The target is a DUF3489 domain-containing protein from Alphaproteobacteria: MASQTPKSSNHKKSKANTAAVSKAATAKPSKLDRVVTLLRQKKGASLEELCTITGWQIHSVRGAIAGSLKKKGHVITSEKIDGIRRYRIGETE

The starting binder is a nanobody, numbered sequentially along its chain: QVQLVESGGGLVQAGGTLKLSCAASGSIGSIYAMAWYRQAPGKQRELVASIFQGGETNYADSVKGRFTISKDNAENTLYLRMNSLKPEDTAVYYCKALDYEYGDLYSYWGQGTQVTVSS

Predicted complex (target, then binder):
Amino acid sequence: MASQTPKSSNHKKSKANTAAVSKAATAKPSKLDRVVTLLRQKKGASLEELCTITGWQIHSVRGAIAGSLKKKGHVITSEKIDGIRRYRIGETE
Amino acid sequence: QVQLVESGGGLVQAGGTLKLSCAASGSIGSIYAMAWYRQAPGKQRELVASIFQGGETNYADSVKGRFTISKDNAENTLYLRMNSLKPEDTAVYYCKALDYEYGDLYSYWGQGTQVTVSS
């Protein structure tokens, strides 16, 4: 099956520049790619684990799961394990 | 099995500085990320700062410019230098590590260290 595809991270931040700056250079995997990587593991990931690897607030992690990943066609499931909700990407065929 | 032990908390006046340490020990595989969280009374635990493998750091907006996260890879010790402390920073601070062990990711938490900032 198709494995996770790493994506270049968008590393541009707001700055006091008069022109937009874009780089075509190779970039590290995006924070969203890190989320996908963890969600593909058998036990998936909790929201806090996703916050830890991205540095995002919990609402941003929820937004990625409910929006960004679904738009990319991922099927997201969740279950409580030992009182902690863990999210996973199901197999997509 | 990773143990995390925090130290460096205490009572400090507003405007002061503290440095927290978190020593990781035990059967460490490959540290994927580490972070500091904090929990004030009656509030949810929140991310303060994180460091991802390769050294990328991230900060909550409320601490940006005042706090610095760093890690000594040789000692497996995570640090949080806290400058310009405010009473709102009063909380128990927790160290968290995500460690890859045998192809799976495991979460570990320390016991917490109290930081109290008096006005």

The target's site has a basic side (K31, R34), an acidic side (E48, E49), hydrophobic L38 and I53, and a polar loop carrying Q41, K42 and K43. The structures here are modeled, so every effect on binding is a prediction, not a measurement. Edits always name binder residues, and the partners they touch belong to the target.

The first variant, Y100G and S107A, replaces two CDR3 residues that hydrogen-bond to target Q41 and E49, respectively. Computed binding goes down sharply, and no reliable pose emerges. Both hydroxyls are gone, and glycine may also loosen the loop.

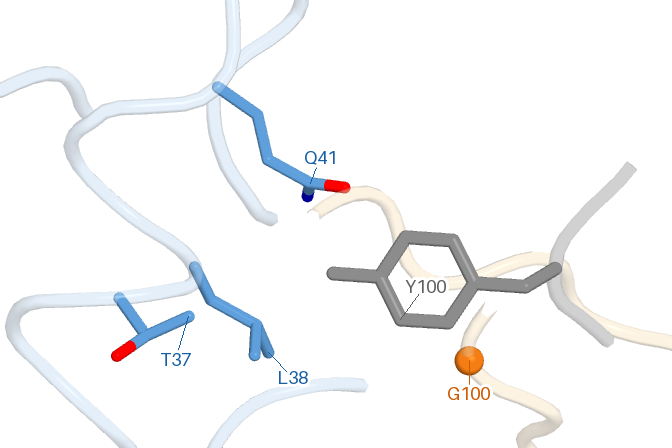
Y100G near target T37, L38 and Q41, with the old side chain gray, the new one orange and target residues blue. Here and below, any dashes link polar atoms that lie close in one sampled model; the text goes by what most predictions agree on, which may be fewer bonds.

Again from the start, we try N58Q, D104Y and L105H. N58 hydrogen-bonds to target K31, D104 grazes Q41, and L105 rests against L38. The variant is far inferior by the score. Q58 keeps its contacts and H105 adds hydrogen bonds, while binder E56 loses its salt bridge to K31. Burying polar histidine in leucine's place may cost more than the new bonds repay.

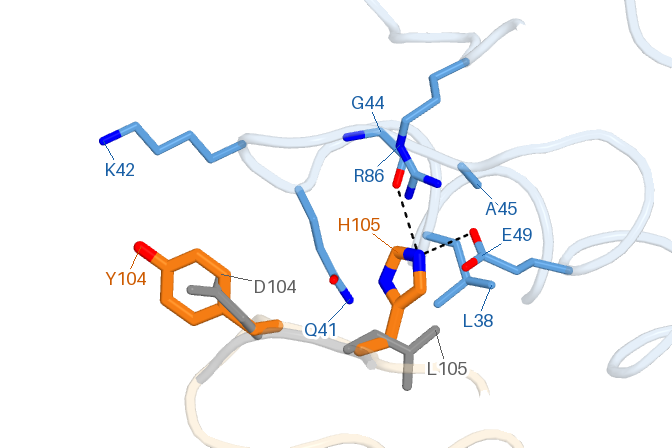
L105H and D104Y among target L38, Q41, K42 and E49.

Y100D and S107D put acids at the positions that hydrogen-bond to target Q41 and E49. This is expected to hurt. D100 finds no lasting partner, and D107 sits against E49, where the two negative charges probably repel.

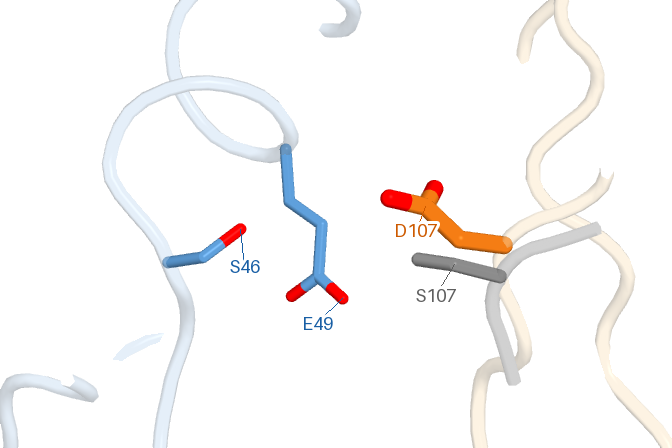
S107D beside target S46 and E49.

Next come F52L, Q53K and Y100I. Binder F52 lies against target R34 and I53, Q53 has no regular partner, and Y100 bonds to Q41. Computed binding holds about level, so the start remains the best design so far. L52 keeps both neighbors, I100 leans on Q41, and K53 stays free. Neither aromatic ring appears essential.

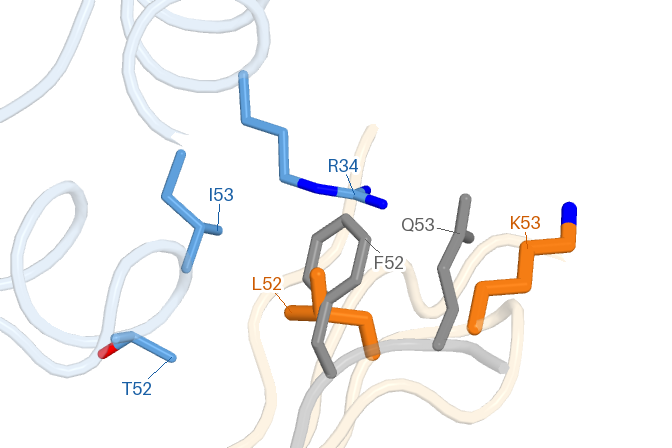
F52L and Q53K near target R34, T52 and I53.

A35T, F52W and E56Q alter a faint contact with target T52, the packing against R34 and I53, and salt bridges to K31 and R34. Computed binding drops steeply. The model cannot place the binder reliably, perhaps because tryptophan crowds the site while glutamine gives up a useful charge.

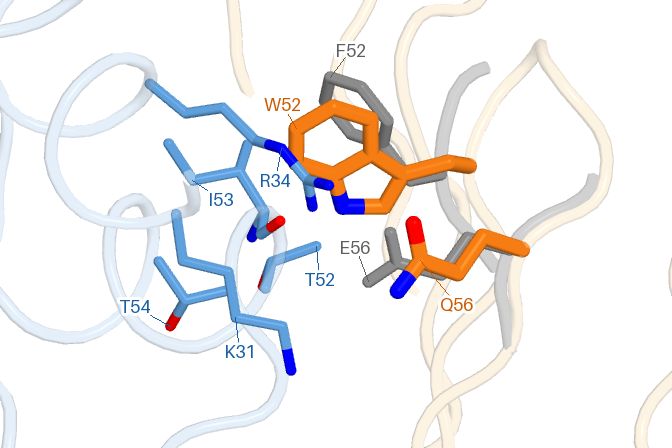
F52W and E56Q laid onto the earlier pose, by target K31, R34 and I53.

In S50R, F52Q and S107I, the outgoing S50 brushes target T52 and G55, F52 covers R34 and I53, and S107 bonds to E49. The set is expected to hurt badly, and it yields no convincing complex. Arginine may not fit serine's space, and the other edits plausibly mismatch polar and greasy surfaces.

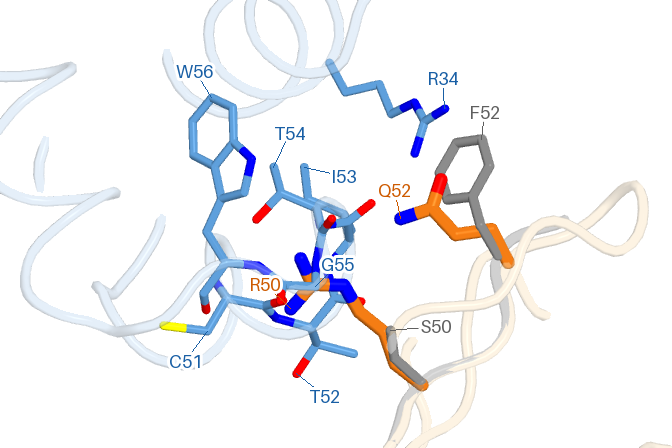
S50R and F52Q laid onto the earlier pose, with target R34, T52, I53 and G55.

Another variant combines G54D, L98Q and S107N. G54 has no stable contact, L98 lies across target E49 and T52, and S107 bonds to E49. It is inferior by the score. D54 only skims K28 and R34, while Q98 and N107 both hydrogen-bond to E49, the former through the target's backbone. Polar contacts may be a poor trade for leucine's hydrophobic surface.

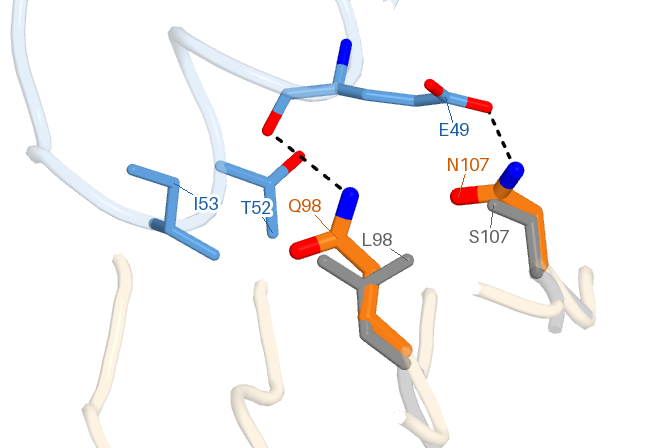
L98Q and S107N by target E49, T52 and I53, with the old binder laid onto the new pose.

G54P and L98P replace that same free glycine and the leucine over target E49 and T52. Computed binding falls a long way, with no dependable pose. Proline restricts the backbone and could distort either loop.

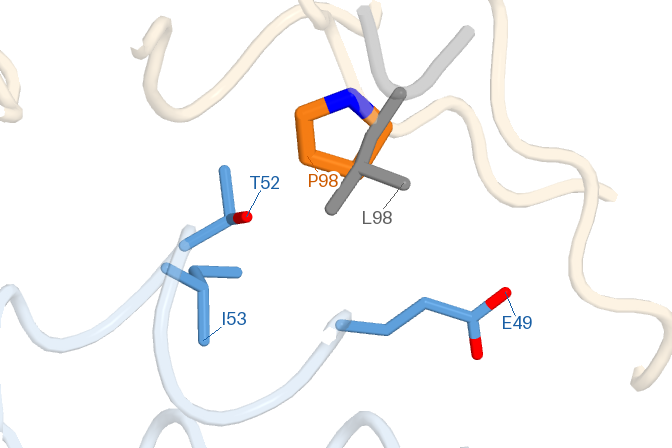
L98P near target E49, T52 and I53.

Now consider F52Y, K96E and Y106D. F52 meets target R34 and I53, K96 lightly contacts E48, E49 and T52, and Y106 grazes K43. By the score, the result is far inferior. Its placement is uncertain, but putting a negative charge beside two target glutamates is a likely contributor.

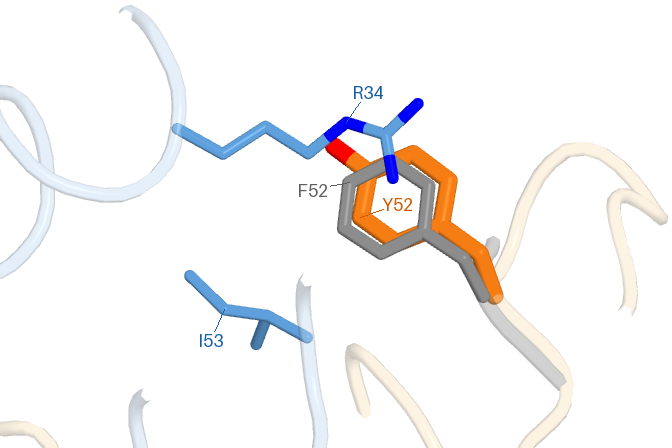
F52Y laid onto the earlier pose, beside target R34 and I53.

Y32F and F52I edit two residues that share target I53, with Y32 also touching L38 and F52 touching R34. Computed binding goes down. F32 trades L38 for R34, and I52 loses R34. Isoleucine branches closer to the backbone than leucine and may fit less well, though the lost tyrosine hydroxyl could also matter.

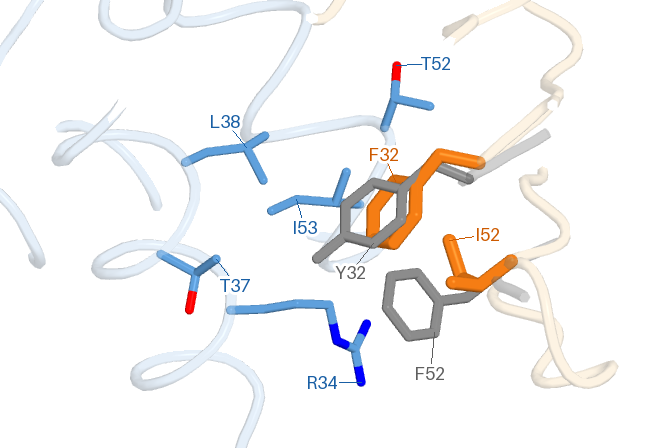
Y32F and F52I with target R34, L38 and I53.

F52G and G103T change the ring over target R34 and I53 and a glycine with no consistent partner. The pair is expected to hurt greatly. No trustworthy pose results, possibly because G52 leaves a hole or T103 strains the loop.

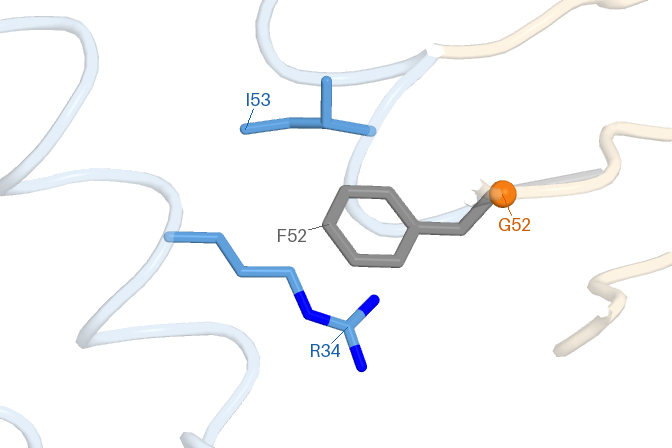
F52G laid onto the earlier pose, next to target R34 and I53.

With S50N, Y100E and S107A, the contacts in play are a light touch on target T52 and G55 and hydrogen bonds to Q41 and E49. Computed binding plunges. N50 gains a bond to the backbone of T52, but E100 has no steady partner and A107 scarcely reaches E49. The losses seem to outweigh the gain.

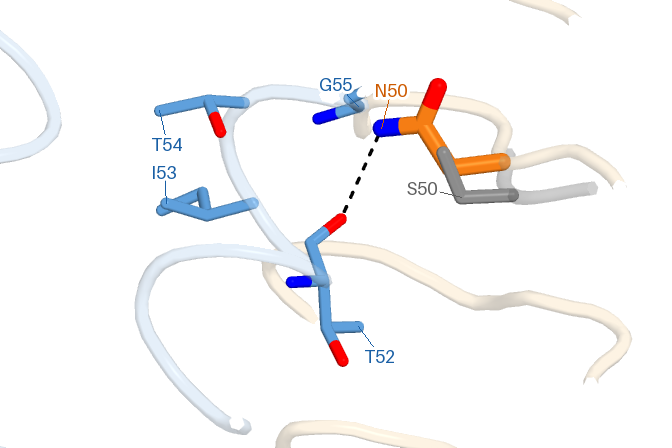
S50N alongside target T52, I53, T54 and G55.

Still working from the start, we take F52L, Q53D and Y100I. F52 sits on target R34 and I53, Q53 is unengaged, and Y100 bonds to Q41. Computed binding goes up, making this the best design so far. L52 and I100 rest against their predecessors' partners, D53 forms a salt bridge with R34, and binder Y32 now hydrogen-bonds to that arginine too. The earlier Q53K variant differs only at position 53, so aspartate accounts for the advantage over it, probably by complementing R34's positive charge.

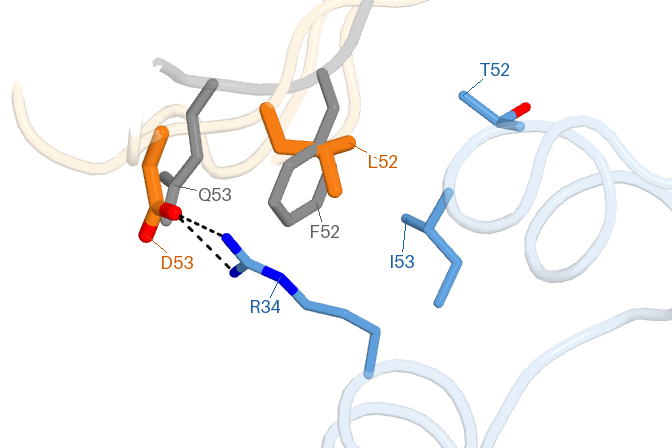
F52L and Q53D near target R34, T52 and I53.

On that new background come L52N, E56W and D104G. L52 touches target R34 and I53, and E56 contacts K28 and pairs with R34. D104 now lies along K42 and K43, bonding to the latter's backbone. The variant is much inferior by the score and has no settled pose. Losing hydrophobic packing and a salt bridge around R34 may be too much at once.

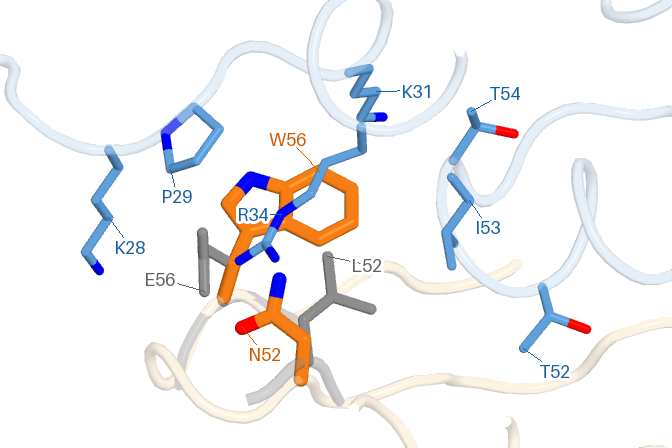
E56W and L52N laid onto the earlier pose, with target K28, K31, R34 and I53.

L98Y, D104Y and Y106K are also made on the best design so far, where L98 covers target E49 and T52, D104 meets K42 and K43, and Y106 brushes E49. They are expected to hurt severely. With no credible complex to inspect, crowding by the new tyrosines is only a guess.

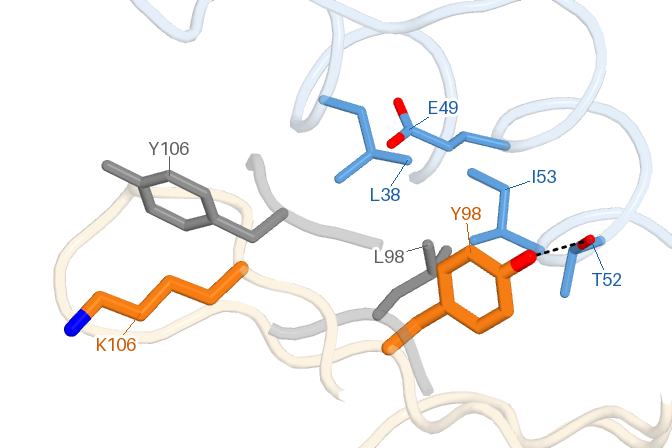
L98Y and Y106K around target L38, E49, T52 and I53.

From the same parent, Y102D and D104V replace a tyrosine that grazes target K42 and the aspartate along K42 and K43. This variant is superior by the score, and both edits stay. D102 hydrogen-bonds to K42 through its own backbone, V104 nestles against both lysines, and the backbone of binder L105 gains a bond to target R86. Valine may suit the lysines' hydrocarbon stems while D102 keeps a negative charge nearby, but neither edit is tested alone.

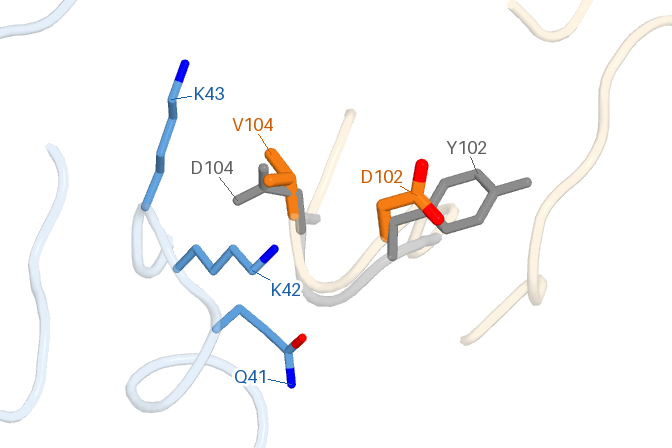
D104V and Y102D beside target Q41, K42 and K43.

The best design overall carries F52L, Q53D, Y100I, Y102D and D104V, and its computed binding is far above that of the start: QVQLVESGGGLVQAGGTLKLSCAASGSIGSIYAMAWYRQAPGKQRELVASILDGGETNYADSVKGRFTISKDNAENTLYLRMNSLKPEDTAVYYCKALDIEDGVLYSYWGQGTQVTVSS

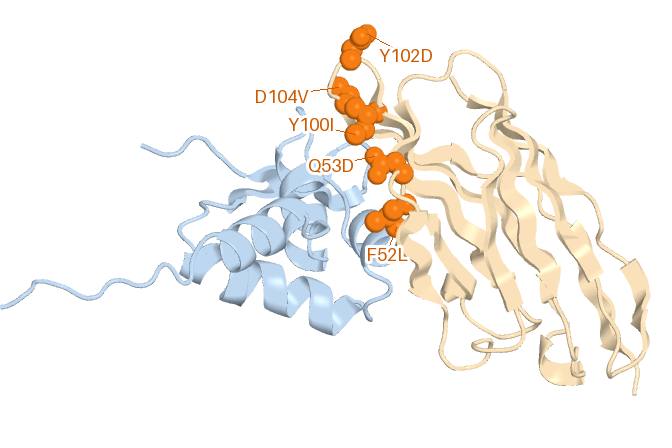
The final complex, with the target pale blue, the binder pale orange and the side chains that differ from the start as orange spheres.

The predictions favor a binder that surrounds target R34, with acids at binder positions 53 and 56, tyrosine at 32, and leucine or phenylalanine at 52 reaching across to target I53. Along the target's Q41 to K43 loop, they favor aliphatic side chains at 100, 104 and 105, together with aspartate at 102. Toward target E48, E49 and T52, the preferred binder keeps positive R45 and K96, hydrophobic L98, and the hydrogen-bonding hydroxyls of Y37 and S107.

The things to avoid are less certain, since each appears alongside other edits. The predictions disfavor acids at binder 96 or 107, glycine or acids at 100, replacing L98, and tiny, polar or oversized residues at 52. They also suggest that extra hydrogen bonds are no substitute for matched charges and well-fitting hydrophobic side chains.